Reading an antibody interface with a GNAT family N-acetyltransferase

The starting design is an antibody Fv that sits across strands and neighboring loops of its target, a GNAT family N-acetyltransferase.

Target sequence: MSEIKPVSLLERRRFALEDDGMIIGAAHFRDFEGATGIERIFFHTTVDEEYGGQGLASTMVKFALENTIASGAKIVAVCPYVKNYVAKHREYDQHLVQPTKAHLDILPRD

Starting design: VH: EVQLVESGGGLVQPGGSLRLSCAASGFKKKVKVMTWVRQAPGKGLEWVSVIRGRSHTNYADSVKGRFTISRHNSKNTLFLQMNSLRAEDTAVYYCARDDQFDDYIVWGQGTTVTVSS VL: DIQMTQSPSSLSASVGDRVTITCRASQSIYDELNWYQQKPGKAPKLLIFAADKLLTGAPSRFSGSGSGTDFTLTISSLQPEDFATYYCQQEAELRPYTFGQGTKLEIK

In silico complex, binder last:
Amino acid sequence: MSEIKPVSLLERRRFALEDDGMIIGAAHFRDFEGATGIERIFFHTTVDEEYGGQGLASTMVKFALENTIASGAKIVAVCPYVKNYVAKHREYDQHLVQPTKAHLDILPRD
Amino acid sequence: EVQLVESGGGLVQPGGSLRLSCAASGFKKKVKVMTWVRQAPGKGLEWVSVIRGRSHTNYADSVKGRFTISRHNSKNTLFLQMNSLRAEDTAVYYCARDDQFDDYIVWGQGTTVTVSS
Amino acid sequence: DIQMTQSPSSLSASVGDRVTITCRASQSIYDELNWYQQKPGKAPKLLIFAADKLLTGAPSRFSGSGSGTDFTLTISSLQPEDFATYYCQQEAELRPYTFGQGTKLEIK
């Protein structure tokens, strides 16, 4: 189990957790072109129930937010997991943009 | 440079068996996800089976229990063992790489399986 | 399992026409949808992945749109080489990859 790792699937608009070729979790995003640059909207986060309880969601979200910042984009937290994560991890505050109707309008429908 | 080449198709009687192979070459990384898709004459595409990583496999209901997908553990070679073949298994069989990690989906050119008396 | 329904099953159009093909998923697949072109006697070719991402090298007259359950492939100005069958395919369920039944595009 120690070979689970976060990976970037940017062409597919998500960050993921991989276990030997299996995708076992994902943080989905959409990029919005804001006035000052790209604003990355995290709207859906999943981890397979069989892998729960291992801190994997926080590992994946940390990876996702750090990659987002490194690319020069801002963070828009829409999904409950990412909202809670950034509320507890205040080091991201300067990179946050609050969700707007324009952000929500480009997200895929359930 | 990236290629998938299927082989092992042919004519076989109902109830017979065939083993298809797919050789993958030209990929920069170990191929983690390999898939079989088939197309009956004049029909659409039908997913058959997938293998993810070393041994995570799944099958279409129409072939479950009769077909077995496998791969050489250290090589990018994919196999489909087809047993108890039926006329409705007649199709061109494609292998495809579906690696959501880095690369596009790549398809082979197909190998033809004909099941008839 | 997720069912994919394409519409129409076939159509005839003239060179230069704008053509629209639709695909509906039985449940949300977000943006995990591919479009393929298949010419007679050939393997399918990927045109569009992630609902709207045109594969490098594919003609710019092809575009994809949609999310959730409803998706569209558009050919902005039909060319003679676009005579083919087009398939949508979902990647949301890791086990069963399902295809739409195909749309055969014939040139008048």
């Amino acid at each position: 189990m120690s070979e689970i790792k976060p990976v970037s699937l940017l062409e597919r608009r998500r960050f993921a957790l991989e276990d030997d070729g299996m995708i076992i979790g994902a943080a989905h995003f959409r990029d919005f072109e804001g006035a000052t640059g790209i604003e990355r909207i995290f709207f859906h986060t999943t981890v397979d129930e069989e892998y729960g309880g291992q801190g994997l969601a926080s590992t994946m979200v940390k990876f996702a937010l750090e990659n987002t910042i490194a690319s020069g984009a801002k963070i828009v937290a829409v999904c409950p997991y990412v909202k809670n994560y950034v509320a507890k991890h205040r080091e991201y505050d300067q990179h946050l943009v609050q969700p707007t109707k324009a952000h929500l309008d480009i997200l895929p429908r359930d | 440079e990236v290629q998938l080449v299927e082989s092992g198709g042919g004519l076989v009687q109902p109830g017979g068996s065939l083993r298809l192979s797919c050789a993958a070459s030209g990929f920069k990384k170990k191929v983690k996800v390999m898939t079989w898709v088939r197309q009956a004459p004049g029909k659409g595409l039908e997913w058959v089976s997938v293998i993810r990583g070393r041994s995570h496999t799944n099958y279409a209901d129409s072939v479950k229990g009769r077909f077995t997908i496998s791969r050489h553990n250290s090589k990018n070679t994919l196999f489909l063992q087809m047993n108890s073949l039926r006329a409705e298994d007649t199709a061109v069989y494609y292998c495809a790489r579906d690696d959501q990690f880095d690369d596009y989906i790549v398809w082979g050119q197909g190998t033809t399986v004909t099941v008839s008396s | 399992d997720i069912q994919m329904t394409q519409s129409p099953s076939s159509l005839s159009a003239s060179v230069g026409d704008r053509v629209t093909i639709t695909c509906r998923a039985s449940q949300s697949i977000y943006d995990e949808l591919n479009w393929y072109q298949q010419k007679p006697g050939k393997a399918p070719k990927l045109l569009i992945f992630a609902a709207d991402k045109l594969l490098t090298g594919a003609p710019s007259r092809f575009s994809g749109s949609g999310s959730g359950t409803d998706f569209t492939l558009t050919i902005s100005s039909l060319q003679p080489e676009d005579f083919a069958t087009y398939y949508c395919q979902q990647e949301a369920e890791l086990r069963p990859y399902t295809f739409g039944q195909g749309t055969k595009l014939e040139i008048k």

Numbering runs sequentially along each chain, without an antibody scheme. The heavy chain meets the target around E18 to I23, while light D31, E32, D52 and E91 form salt bridges with a patch of target arginines, R12, R13, R14 and R30. All structures and effects described here come from computer modelling, not measurement. Each variant is compared with the baseline, the best design so far.

Heavy Q100 contacts target R12 and hydrogen-bonds to R14, heavy D102 has no lasting contact, and light E91 pairs with target R12. What follows from heavy Q100L and D102G with light E91A?

Prediction: The combination is predicted to be neutral, and the baseline stays. Heavy L100 rests against target G21 and light A91 loses the salt bridge, suggesting that the original polar contacts can be spared.

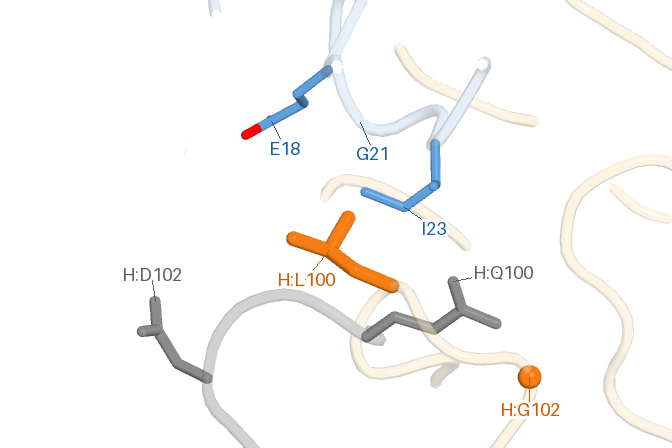
Heavy Q100L and D102G near target E18, G21 and I23, with old side chains gray, new ones orange and target residues blue. Here and below, any dashes link polar atoms that lie close in one sampled model; the text follows the consensus of the predictions, so the two can differ.

Heavy G53 grazes target D20 and G21. How does heavy G53A fare alongside Q100L, which again replaces the glutamine at target R12 and R14?

Prediction: The pair is expected to hurt and is dropped. The model finds no reliable placement, so contacts cannot explain the result.

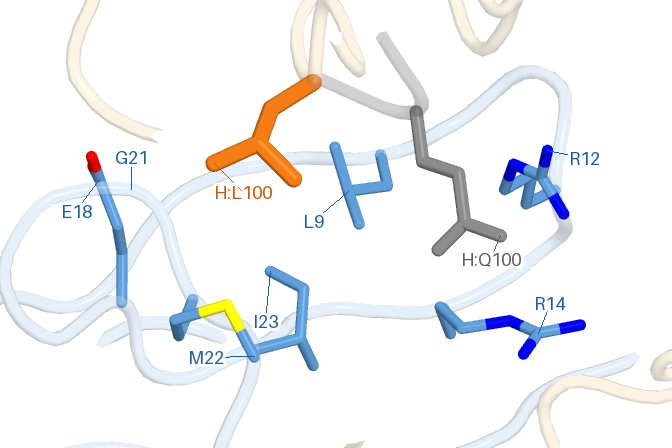
Heavy Q100L among target L9, R12, R14 and I23.

Neither heavy D103 nor light E93 holds a steady contact. What if heavy D103E and light E93R accompany the same heavy Q100L?

Prediction: This variant ranks higher and becomes the baseline. Heavy L100 lies against target R12 and I23, its backbone hydrogen-bonding to R12. Light R93 also reaches target I23, and light D31 gains a salt bridge to target R14. Better cover of the nonpolar isoleucine may contribute, though no single mutation can be credited.

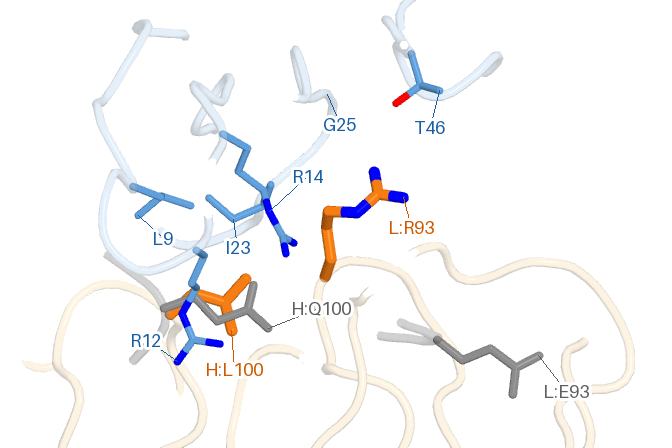
Heavy Q100L and light E93R near target R12, R14 and I23.

Light E32 pairs with target R14 and hydrogen-bonds to H28, while light E91 now bridges to target R12 and R14. What do light E32W and E91Q do?

Prediction: They are predicted to destabilize the complex and are not kept. No dependable pose emerges. Tryptophan may be too bulky here, or removing both acids at once may be costly.

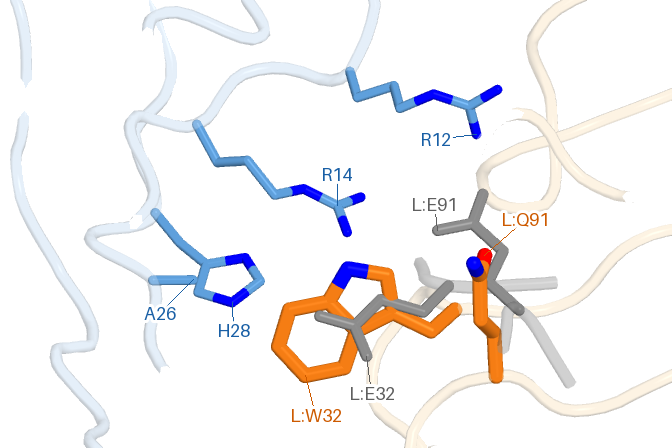
Light E32W and E91Q near target R12, R14 and H28.

Heavy G53 now makes a backbone hydrogen bond with target D20. Light Y30 lies against target F43 and H44, hydrogen-bonding to the latter. How do heavy G53H and light Y30W compare?

Prediction: The variant is expected to be a stronger binder, and both mutations carry forward. Light W30 keeps the tyrosine's contacts, heavy H53 leans on target D20, and the heavy R54 backbone gains a hydrogen bond to that aspartate. The broader tryptophan ring plausibly covers the aromatic patch better, but the histidine may matter too.

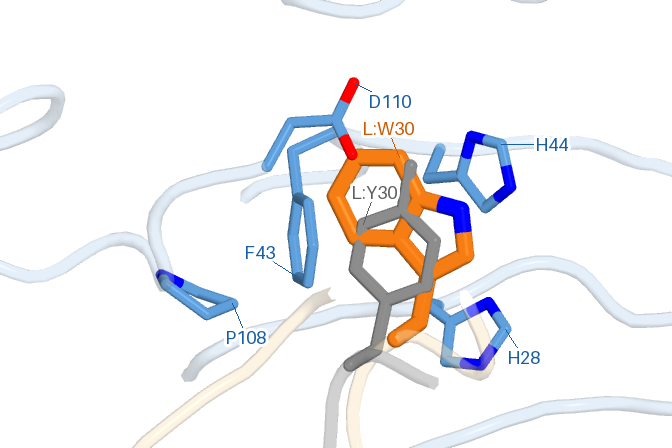
Light Y30W beside target H28, F43, H44 and P108.

Light W30 sits on target F43 and H44, and light R95 has no regular partner. What comes of light W30Y with R95H?

Prediction: The pair is predicted to be strongly deleterious, leaving the baseline unchanged. The placement becomes uncertain. Tyrosine made similar contacts before, so ring size alone may not explain the drop.

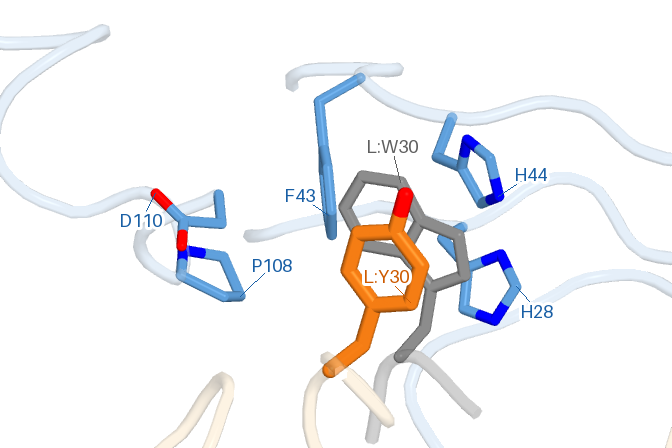
Light W30Y beside target F43, H44 and P108.

Heavy V33 contacts target G21. Light D31 pairs with target R13, R14 and R30, and light E91 with R12 and R14. What is the effect of heavy V33N with light D31N and E91L?

Prediction: The variant ranks far lower and is discarded, with no trustworthy pose. Stripping negative charge from beside the arginines is a likely cause, though heavy V33N also makes a nonpolar contact polar.

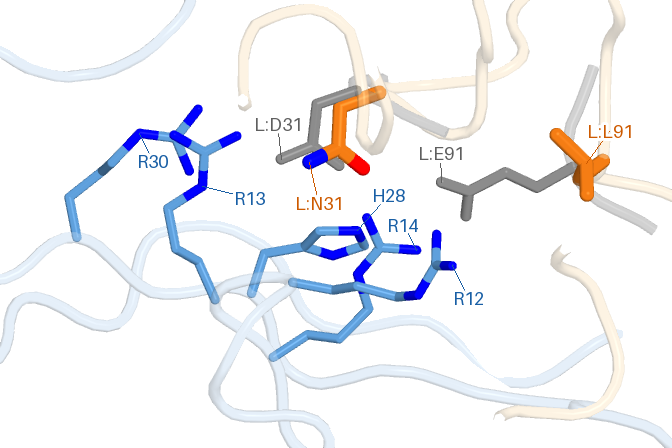
Light D31N and E91L near target R12, R13, R14 and R30.

Heavy L100 contacts target R12 and I23, light D31 bridges to the arginine patch, and light E32 pairs with target R14. What happens with heavy L100F and light D31E and E32D, which preserve charge?

Prediction: These mutations are expected to hurt and are left behind. The acids still form salt bridges and heavy F100 adds target L9, but the binder shifts. Light F49 leaves target E11 and R12, and heavy R54 loses its backbone bond to target D20. Side-chain length and shape appear to matter as well as charge.

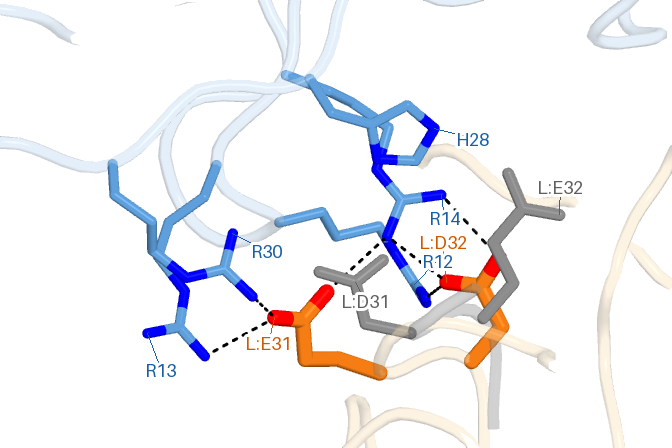
Light D31E and E32D among target R12, R13, R14 and R30.

Heavy L100 meets target R12 and I23, light W30 meets target F43 and H44, and light L94 meets target M22 and D48. How does heavy L100V with light W30R and L94K fare?

Prediction: The set is predicted to destabilize the complex severely and is rejected. The model cannot settle on a pose. Hydrophobic contact is probably lost, and the new positive charges may suit an arginine-rich target poorly.

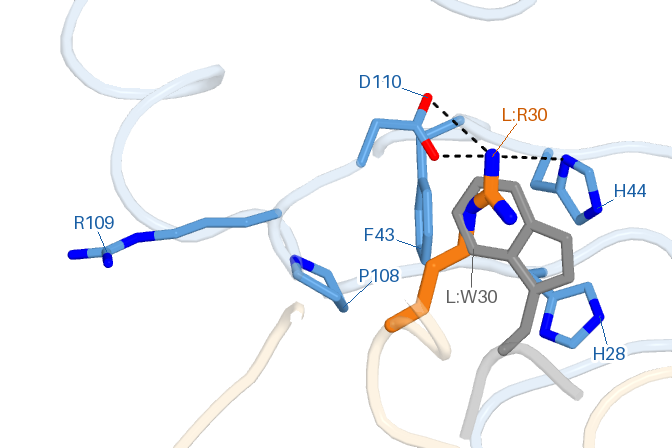
Light W30R near target H28, F43, H44 and R109.

Heavy K32 pairs with target E18 and lies near K5. Light F49 rests on target E11 and R12, and light L94 on M22 and D48. What about heavy K32E with light F49S and L94I?

Prediction: A much weaker binder is expected, so the baseline holds. No reliable pose is available, but an acid facing target E18 should be repelled, and serine offers little packing surface.

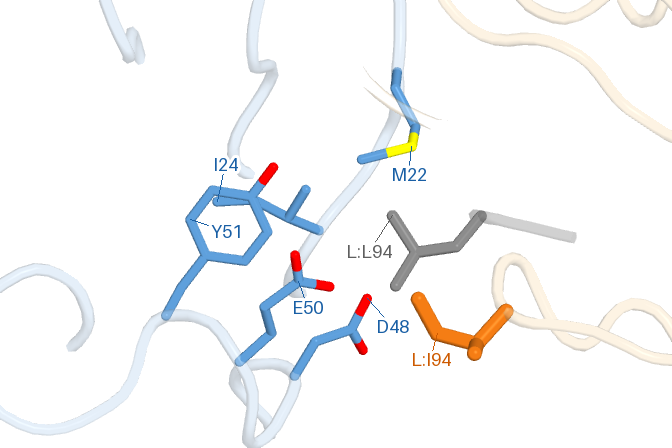
Light L94I near target M22, I24 and D48.

Light R93 now forms a salt bridge with target D48, while light W30 stays on target F43 and H44. What do light W30H and R93P bring?

Prediction: They are expected to hurt badly and are not adopted. The binding position is unresolved. Histidine offers a smaller ring, and proline removes the charge and may distort the loop.

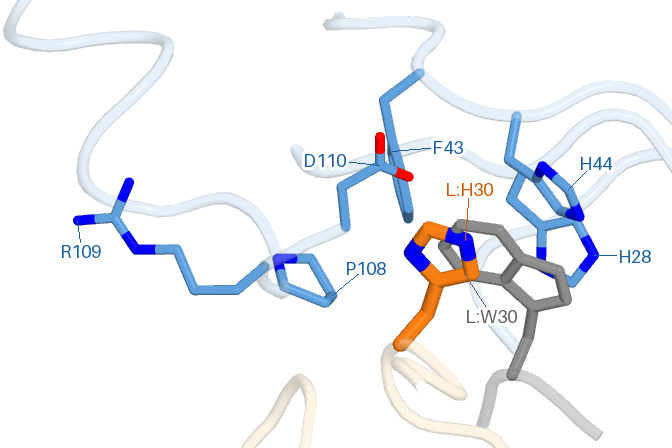
Light W30H beside target H28, F43 and H44.

Heavy H56 hydrogen-bonds to target D20, light L55 makes no steady contact, and light L94 touches target M22 and D48. How does heavy H56K with light L55H and L94F compare?

Prediction: The trio is predicted to be beneficial and forms the new baseline. Heavy K56 pairs with target E50, and light F94 spreads over target I23, I24, G25, T46 and D48, although heavy F101 loses target I23. A flat ring probably suits the strand surface at the glycine, and the salt bridge may add to the gain.

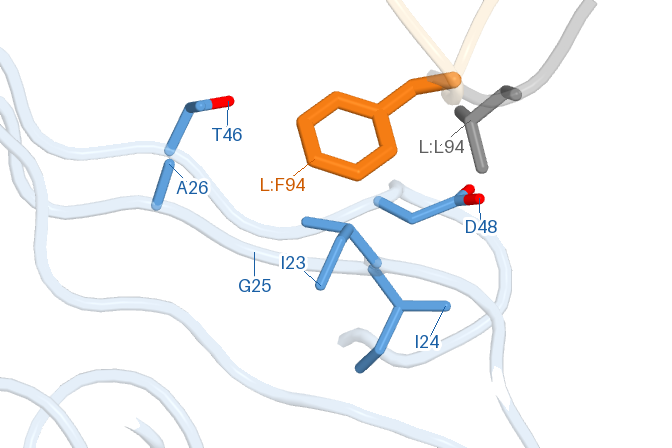
Light L94F near target I23, I24, G25, T46 and D48.

Heavy L100 now contacts target L9, E18 and I23, and light F94 covers the strands around target G25. What follows from heavy L100D and light F94Q?

Prediction: The variant ranks much lower and is set aside, without a credible pose. Polar groups likely suit these largely nonpolar surfaces poorly, especially an acid near target E18.

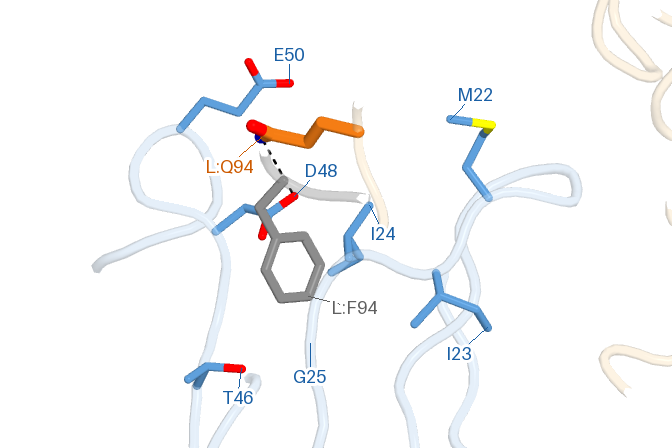
Light F94Q near target I23, I24, G25 and T46.

Heavy D102 still has no lasting contact, and light E91 pairs with target R12. What results from heavy D102Q with light E91Q?

Prediction: The pair is predicted to stabilize the complex and joins the baseline. Neither glutamine holds a target contact, but light R95 gains salt bridges to target D48 and E50. Removing nearby acids may free that arginine to turn toward the target. This also makes light E32W the likelier problem in the earlier E91Q variant, though the backgrounds differ.

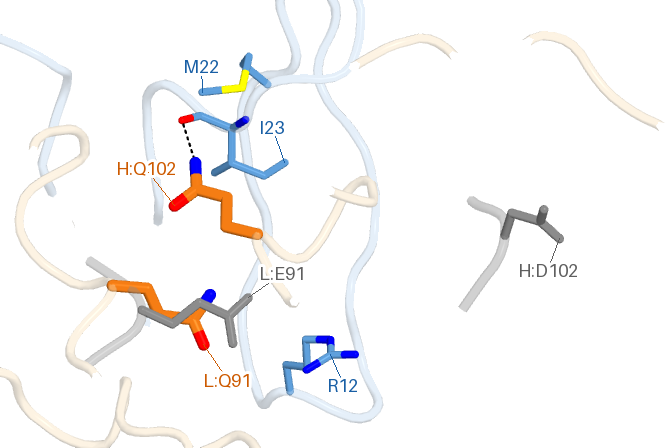
Light E91Q and heavy D102Q near target R12, M22 and I23.

Light E32 pairs with target R14 and hydrogen-bonds to H28, and light F49 lies against target R12. How do light E32T and F49I fare?

Prediction: They are expected to help, and both are retained. Light T32 only brushes target R14 and H28, light I49 keeps target R12, and light F94 extends to target V47. The salt bridge is evidently dispensable, but the contacts do not clearly explain the gain.

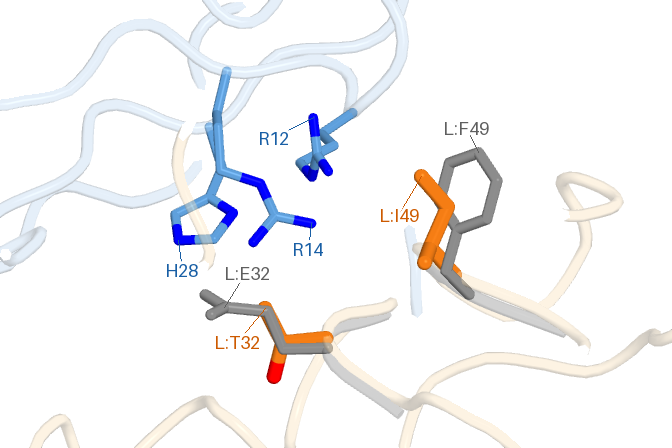
Light E32T and F49I near target R12, R14 and H28.

Light T32 skims target R14 and H28, light I49 contacts target R12, and light A92 has no steady partner. What do light T32A, I49F and A92Y do?

Prediction: The set is predicted to be deleterious and is not kept. Light Y92 hydrogen-bonds to target H44, light F49 adds target E11, and light W30 reaches target R109 and D110. However, light D31 loses its salt bridge to target R14, and light R95 loses those to target D48 and E50, which may outweigh the additions.

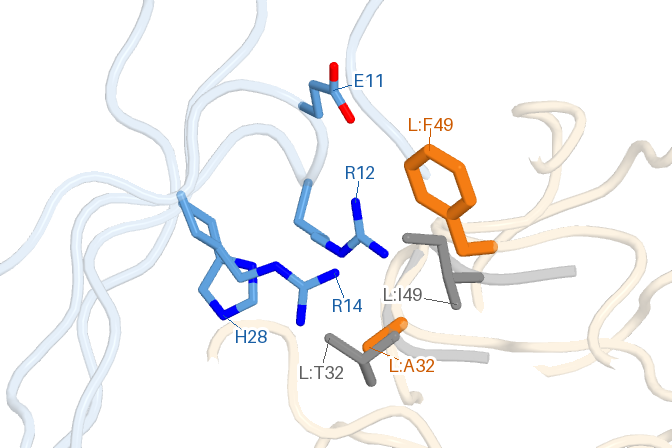
Light I49F and T32A near target E11, R12, R14 and H28.

Heavy N58 lightly touches target E50, and light W30 covers target H28, F43, H44 and P108. What is the effect of heavy N58K with light W30Y?

Prediction: This is expected to be a far weaker binder, and the baseline stands. Heavy K58 pairs with target E50, but light Y30 no longer covers target H28. Heavy V50 loses target M22, and heavy R52 and R54 lose contacts with target D20. Either mutation could be responsible, although every variant replacing the tryptophan has ranked far lower.

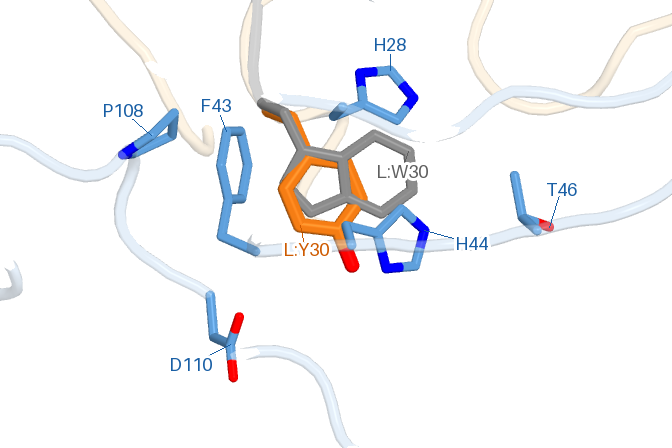
Light W30Y beside target H28, F43, H44 and P108.

Heavy D98 grazes target M22, and light I49 rests on target R12. How does heavy D98Q with light I49F compare?

Prediction: The rank is essentially unchanged, so the baseline remains. Heavy Q98 still only grazes target M22, light F49 adds target E11, and heavy V50 loses target M22. Light position 49 seems to accept either hydrophobic residue, which points to threonine as the more useful part of the earlier E32T and F49I pair.

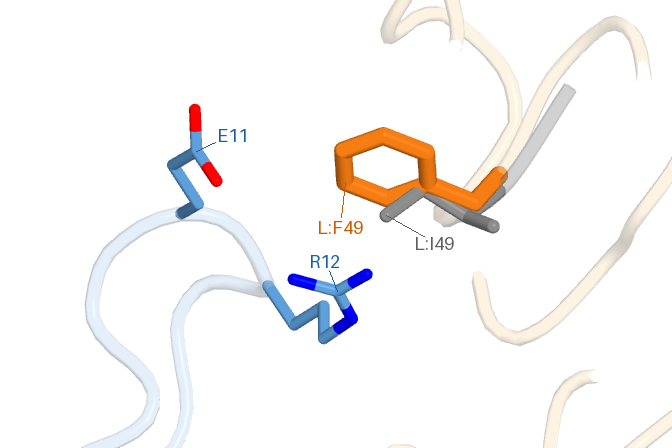
Light I49F beside target E11 and R12.

The best design overall is the baseline reached with light E32T and F49I. It also carries heavy G53H, H56K, Q100L, D102Q and D103E, and light Y30W, L55H, E91Q, E93R and L94F. It ranks far higher than the start, with a confidently modelled interface.

Final design: VH: EVQLVESGGGLVQPGGSLRLSCAASGFKKKVKVMTWVRQAPGKGLEWVSVIRHRSKTNYADSVKGRFTISRHNSKNTLFLQMNSLRAEDTAVYYCARDDLFQEYIVWGQGTTVTVSS VL: DIQMTQSPSSLSASVGDRVTITCRASQSIWDTLNWYQQKPGKAPKLLIIAADKLHTGAPSRFSGSGSGTDFTLTISSLQPEDFATYYCQQQARFRPYTFGQGTKLEIK

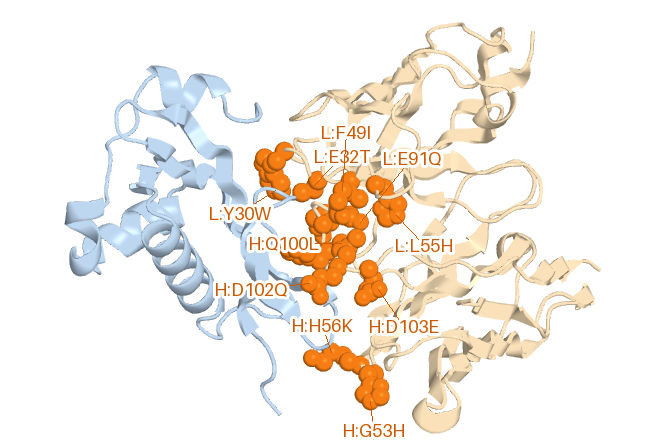
The whole final complex, with the target pale blue, the binder pale orange and side chains that differ from the start as orange spheres.

Because the mutations came in groups, preferences at single positions remain inferences. The predictions favor large aromatic side chains on the target's strands: tryptophan at light 30 over target H28, F43, H44 and P108, and phenylalanine at light 94 over target I23 to G25 and T46 to D48. They also favor leucine at heavy 100 beside heavy F101, which covers target L9 and I23, and a hydrophobic residue at light 49 against target R12.

Charge is favored where it has a well-placed partner. Light D31 and D52 meet the target's arginines, while heavy K32, R52 and R54 meet target E18, D19 and E3, respectively, and light R95 meets target D48 and E50. Backbone hydrogen bonds from heavy H53 and R54 hold target D20. Not every possible salt bridge is needed, as the preferred design has threonine at light 32 and glutamine at light 91.

The predictions argue against smaller or charged replacements for light W30, polar residues at heavy 100 or light 94, a bulky ring at light 32, neutralizing light D31, and reversing the charge of heavy K32.